Researcher: The target is the ATP-dependent Clp protease adapter protein ClpS.

Target sequence: MVLFNDDYTPMDFVVEVLEVFFNMDREKATKIMLTVHTQGKAVCGLFTRDVAETKAMQVNQYARESQHPLLCEIEKDS

Starting binder sequence: SSSFFRRRRFFFLGMFEDENGNVQVFLFAYYEEVPDGYDEERVRRFFRRNRREFREEFREFRRRRRQ

Computed backbone of the complex, before any changes:
């Protein structure tokens, strides 16, 4: 899955975030990481606006507490 | 100074609201010059300085999905 030793955001941390905050088991989180590696992006979930805002806040706080550089941001279409 | 940048893989969770009020979540990988070490404000400032580029990538991805 990981092909580089010089990841800025550790892959294991991203997997943990997917499992804890996006309700994925290890197999699904690993498949997501493989898709991201091969295609540059992967769909992780669908939420209502209020839930997504809460998850963004939680992920960002968790990344800060863990000292890993993962940023989650909500982008409006307009 | 001990601060420097080097090209590394980083991950970014982008969330886009659709026309139905639901938010689609994407995980992206980028290979960019990023700061060494974790400093939340510095990392957020880095993303804000490059926000136009990240926003354009999100808009392009959304455009492809709608077509």

Modeller: All structures and effects on binding here are computed predictions, not measurements.

Researcher: Could Met15Glu + Arg51Val cost the binder some of its grip?

Modeller: Yes, the predicted grip loosens greatly, leaving no reliable pose. Binder Met15, on the first strand, sat among the target's Phe22, Ala52, Ala56, Cys72 and Ile74, a greasy pocket that probably resists a charge. Valine also cannot keep the salt bridges from the binder's helical Arg51 to target Glu73 and Glu75.

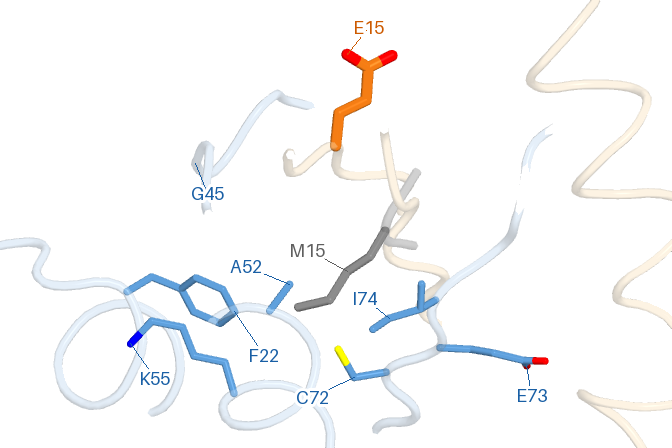
Met15Glu is overlaid on the earlier pose, with the old side chain gray, the new one orange, and target residues including Phe22 and Ile74 blue. Dashes in these pictures mark polar contacts in a single prediction; the text goes by what most predictions agree on, which may be fewer bonds.

Researcher: Is Leu13Ile + Phe16Ala + Phe61Gln + Arg64Lys worth pursuing?

Modeller: No, it is predicted to bind far worse, and its placement is uncertain. Binder Leu13 lay against target Phe22 and Cys72, and binder Phe16 against target Glu75; the other two had no steady contact. Changed branching and a lost ring may spoil the first strand's fit.

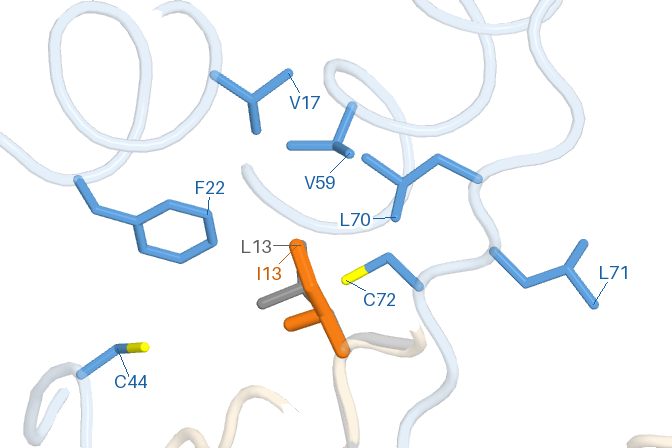
Leu13Ile is shown with target Phe22, Leu71 and Cys72.

Researcher: What happens to binding in the Phe10Ser + Met15Ile + Val25Tyr + Arg44His variant?

Modeller: Predicted binding falls sharply, with no dependable pose. Binder Met15 and Val25 met target Phe22 from neighbouring strands, where a branched isoleucine or bulky tyrosine may not fit. The other mutations put packing against target Tyr8 and Leu71 at risk.

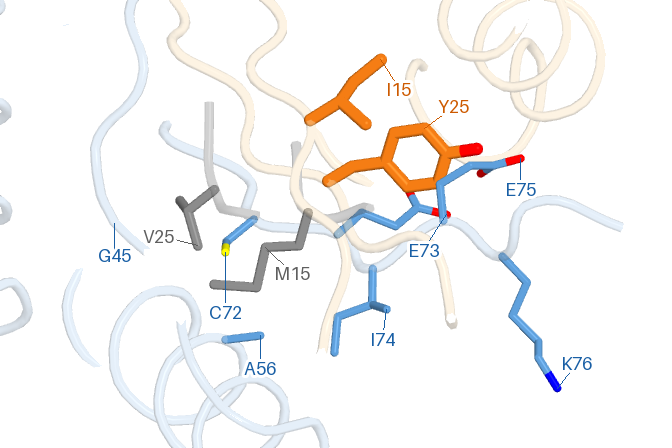
Met15Ile and Val25Tyr are overlaid on the earlier pose near target Gly45, Cys72 and Ile74.

Researcher: What happens when the binder carries Phe46Val + Phe58Tyr?

Modeller: Predicted binding improves, making this the best design so far. Neither helix phenylalanine had a steady target contact, nor does the valine, but the tyrosine rests against target Asp77. Binder Glu17, Gln24 and Glu57 also gain contacts. A more polar ring may suit that acidic spot, though either mutation could be responsible.

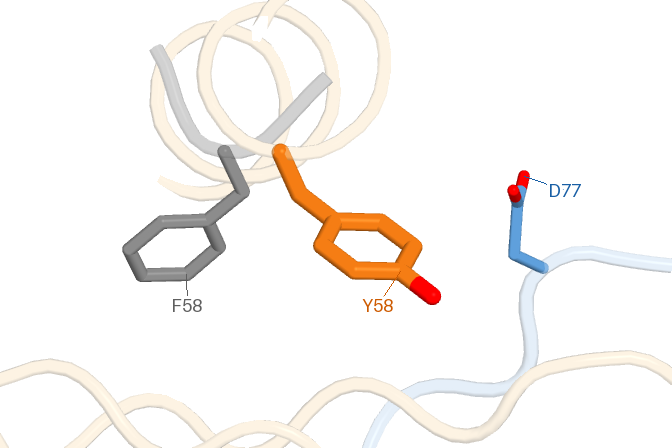
Phe58Tyr is shown beside target Asp77, with the old binder overlaid on the new pose.

Researcher: Is Phe5Leu + Gln24Glu better, worse or the same as the best design so far?

Modeller: About the same in predicted binding, so it is not kept. Binder position 5, in a loop, loses only a glancing contact. Binder Glu24 still lies against target Leu46 but lacks glutamine's hydrogen bond to the target Gly45 backbone.

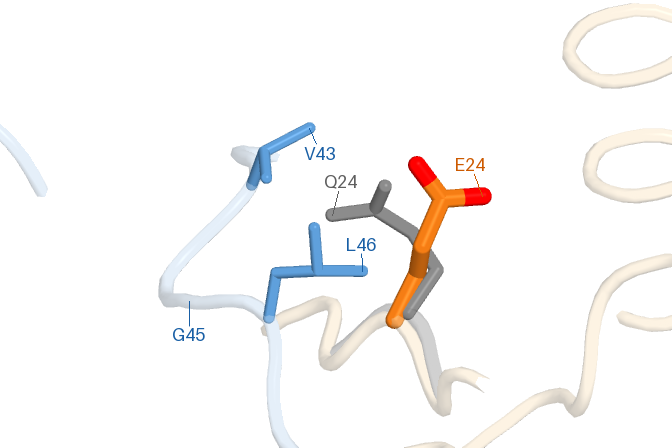
Gln24Glu is shown with target Val43, Gly45 and Leu46.

Researcher: Could Leu13Met + Arg59Asn weaken the grip?

Modeller: No, the modelled grip stays about as before, and neither is adopted. Methionine, flexible and hydrophobic, preserves leucine's contacts with target Phe22 and Cys72. The binder's helix loses salt bridges from Arg59 to target Asp77 and from Arg55 to target Glu75, apparently at little cost.

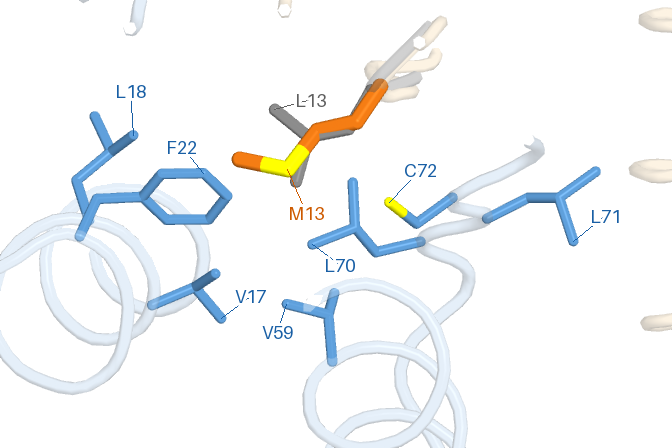
Leu13Met is shown with target Phe22, Leu71 and Cys72.

Researcher: Is Arg9Ser + Pro35Leu worth pursuing?

Modeller: No, it is predicted to bind worse. Binder Arg9 formed a salt bridge with target Asp7 and backbone hydrogen bonds along that acidic loop; short, neutral serine only grazes Asp7. The binder's loop also loses Pro35's faint contact with target Tyr8, so both mutations may contribute.

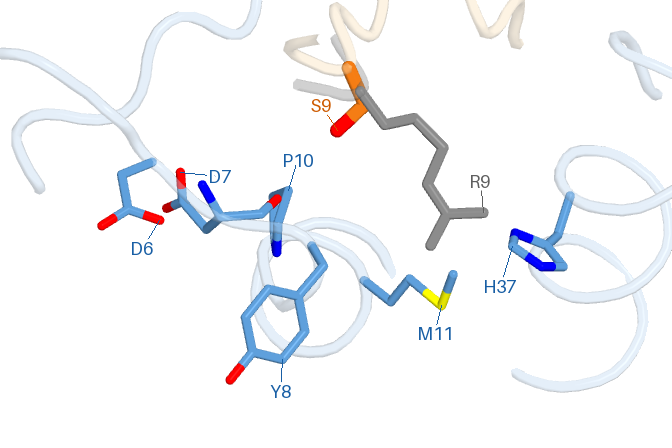
Arg9Ser is shown with target Asp6, Asp7 and Tyr8.

Researcher: What happens to binding in the Phe10Ile + Phe11Trp + Phe26Tyr + Arg44Lys variant?

Modeller: It is expected to go down. Binder Ile10 and Tyr26 retain the earlier packing. The larger Trp11 stays on the target's hydrophobic patch but loses contact with target Met11 and a hydrogen bond to target Thr9. Binder Lys44, though still positive, gives up arginine's contacts with target Leu71 and Glu73.

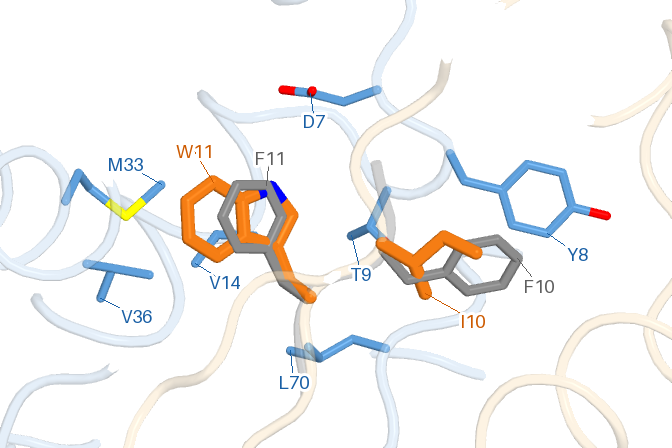
Phe11Trp and Phe10Ile are shown with target Tyr8, Thr9, Val14 and Met33.

Researcher: What happens when the binder carries Gly21Arg + Ala29Arg + Phe47Asn + Arg55Phe?

Modeller: Predicted binding deteriorates badly, and no trustworthy pose emerges. The binder's small second-strand Gly21 and Ala29 made backbone bonds with target Arg49 and Gly40, where arginines may crowd the pairing. The helix mutations remove a ring that covered target Leu71 and a charge that paired with target Glu75.

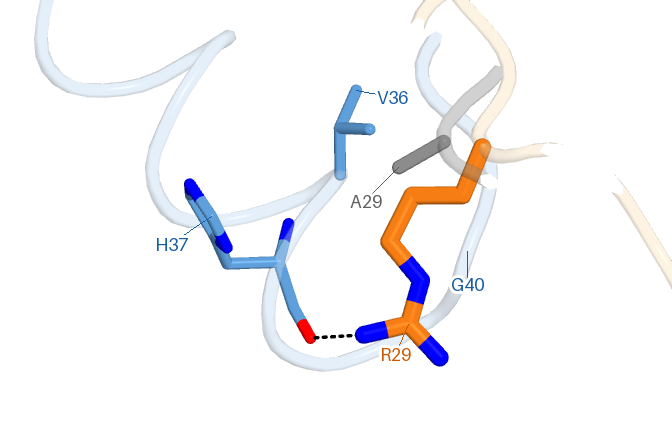
Ala29Arg is shown with target Val36, His37 and Gly40.

Researcher: Is Phe5Leu + Ala29Glu better, worse or the same?

Modeller: Better in predicted binding, and both are carried forward. Binder Glu29 keeps the backbone bond to target Gly40 and adds packing against it and target Val36, while binder Leu27 reaches target Met33. Binder Leu5 has no steady contact, so the added packing is a plausible explanation, though neither mutation appears alone.

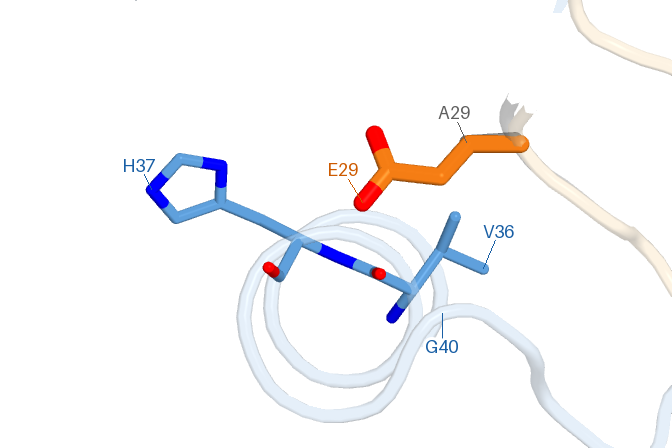
Ala29Glu is shown with target Val36, His37 and Gly40.

Researcher: Could Gln24Ala + Phe28Tyr + Asp39Ser + Glu57Asp cost some grip?

Modeller: Yes, the predicted grip loosens greatly. Binder Ala24 loses the hydrogen bond to target Gly45 and most contact with Leu46, and binder Ser39 loses the loop's bond to target Tyr8. The other two still engage target Lys41. Several small losses may add up.

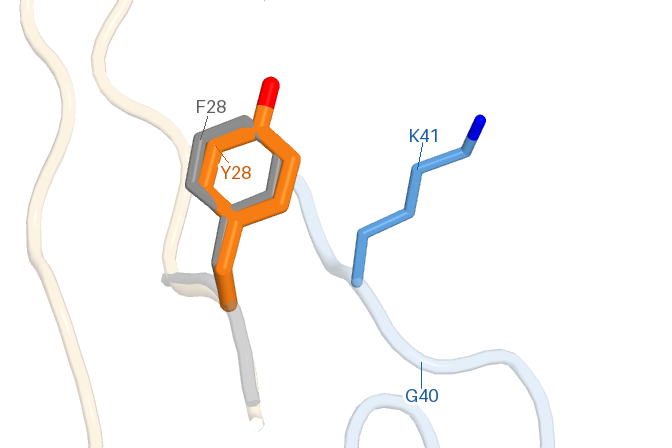
Phe28Tyr is shown with target Gly40 and Lys41.

Researcher: Is Met15Trp + Gln24Asn + Glu40Trp + Arg44His worth pursuing?

Modeller: No, modelled binding is far worse. Both tryptophans touch more of the target, but binder positions 40 and 44 lose their salt bridges to target Arg64 and Glu73, and the shorter Asn24 scarcely reaches target Gly45. Hydrogen bonds to target Asp7 and Thr9 also vanish, suggesting that the extra bulk disturbs the first strand.

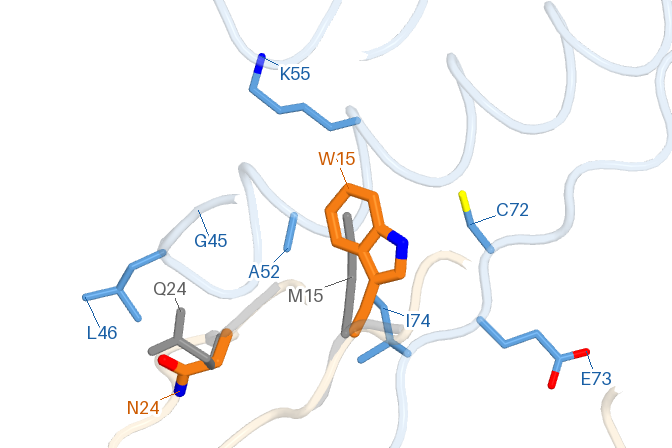
Met15Trp and Gln24Asn are shown with target Gly45, Leu46, Ala52 and Ile74.

Researcher: What happens to binding in the Tyr30Val + Phe47Tyr + Asn50His + Glu53Arg variant?

Modeller: It is predicted to go up, and all four are kept. On the binder's helix, Tyr47 preserves the ring's packing against target Leu71 and Glu73 and adds a hydrogen bond to Glu75. Binder Arg53 now brushes target Gly40, while positions 30 and 50 still lack steady contacts. The trial does not separate their contributions.

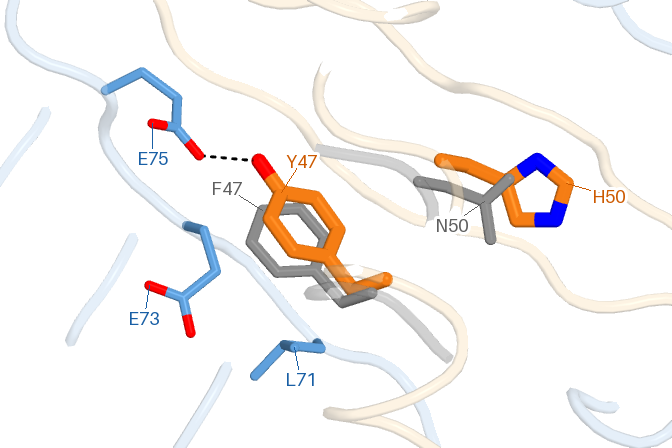
Phe47Tyr and Asn50His are shown with target Leu71, Glu73 and Glu75.

Researcher: What happens when the binder carries Leu13His + Met15Tyr + Glu17Lys + Leu27Tyr?

Modeller: Computed binding deteriorates steeply, and the binder cannot be placed reliably. Its Leu13, Met15 and Leu27 covered hydrophobic surfaces around target Phe22 and Val14, which probably suit rigid, partly polar rings poorly. Lysine also puts a like charge where binder Glu17 paired with target Arg49.

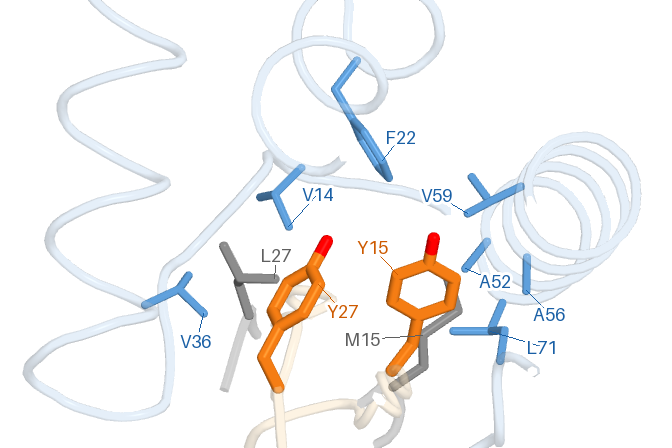
Met15Tyr and Leu27Tyr are shown with target Val14, Phe22, Val36 and Ala56.

Researcher: Is Glu29Thr + Tyr47Phe better, worse or the same?

Modeller: About the same by prediction, so the best design so far stands. Binder Thr29 touches target Val36 as glutamate did, suggesting that modest packing matters more there than charge. Binder Phe47 loses the hydrogen bond to target Glu75, while binder Arg59 regains its salt bridge to target Asp77.

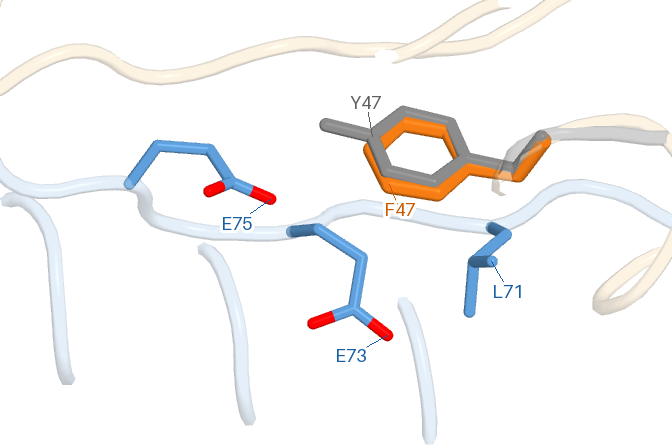
Tyr47Phe is shown with target Leu71, Glu73 and Glu75.

Researcher: Could Asn22Leu + Leu27Met loosen the grip?

Modeller: No, the predicted grip is about level, and neither is retained. On the binder's second strand, Leu22 meets target Thr48 where asparagine had only faint contacts, and the still hydrophobic Met27 trades target Met33 for Leu18. Losses elsewhere, including hydrogen bonds to target Tyr8, may offset any gain.

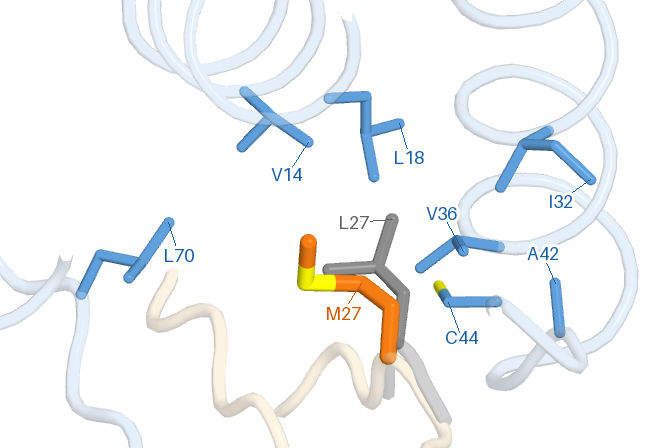
Leu27Met is shown with target Val14, Leu18 and Val36.

Researcher: Is Tyr47Phe + Glu57Asp worth pursuing?

Modeller: Not for binding, which is predicted to be about unchanged. The binder's shorter Asp57 still touches target Lys41 but loses the salt bridge, and the hydrogen bond to target Glu75 goes again. Neither seems essential, which cautions against crediting tyrosine's hydroxyl for the earlier gain.

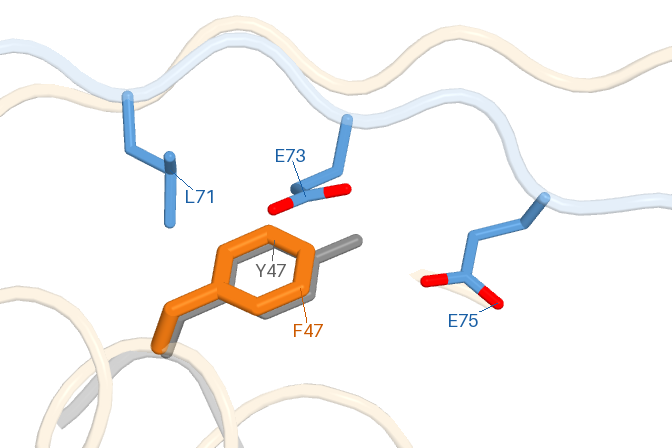
Tyr47Phe appears beside target Leu71, Glu73 and Glu75.

Researcher: What happens to binding in the Arg8Phe + Tyr31Phe + Val46Ile + Tyr47Phe variant?

Modeller: It is expected to stay put, so none is kept. Binder Phe8 exchanges a hydrogen bond to target Asp7 for packing against Asp6. Binder Phe47 still touches target Glu73 but no longer Leu71 or Glu75. Binder positions 31 and 46 have little or no contact either way.

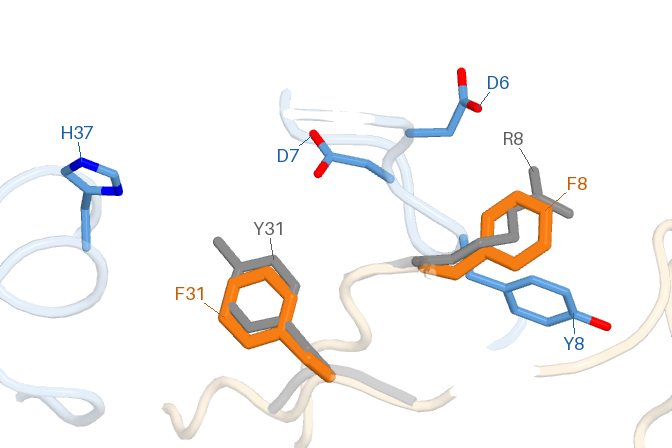
Arg8Phe and Tyr31Phe are shown with target Asp6, Asp7, Tyr8 and His37.

Researcher: Which design is best overall?

Modeller: The one carrying Phe5Leu + Ala29Glu + Tyr30Val + Phe46Val + Phe47Tyr + Asn50His + Glu53Arg + Phe58Tyr. It has a confidently modelled interface and is predicted to bind far better than the start.

Final sequence: SSSFLRRRRFFFLGMFEDENGNVQVFLFEVYEEVPDGYDEERVRRVYRRHRRRFREEYREFRRRRRQ

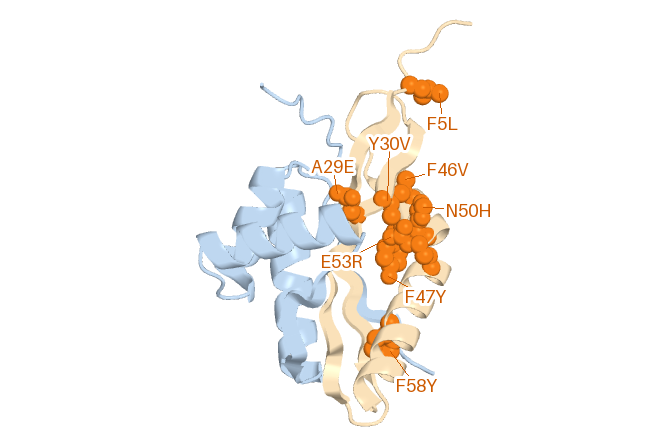
The final complex is shown with the target pale blue, the binder pale orange and the mutated side chains as orange spheres.

Researcher: What does this target want from a binder?

Modeller: The predictions favor two binder strands that pair with the target's backbone and present hydrophobic side chains. Binder Phe11 and Leu27 cover target Val14, Met33 and Val36, while binder Leu13, Met15 and Val25 surround target Phe22. Methionine appears tolerated at binder positions 13 and 27, and glutamate or threonine at 29.

Around that core, they favor binder Arg9 against target Asp7, binder Glu17 and Glu40 against target Arg49 and Arg64, and binder Arg44 and Arg51 against target Glu73 and Glu75. Binder position 24 seems to need enough length to reach target Leu46, and position 47 an aromatic ring. The improvements all leave the core residues intact and change their surroundings.

The predictions disfavor charge or bulkier rings in the core, arginines at binder positions 21 and 29, and lost hydrogen bonds to the target's Asp7 to Thr9 loop. Since every trial combines mutations, these preferences for single positions remain inferences.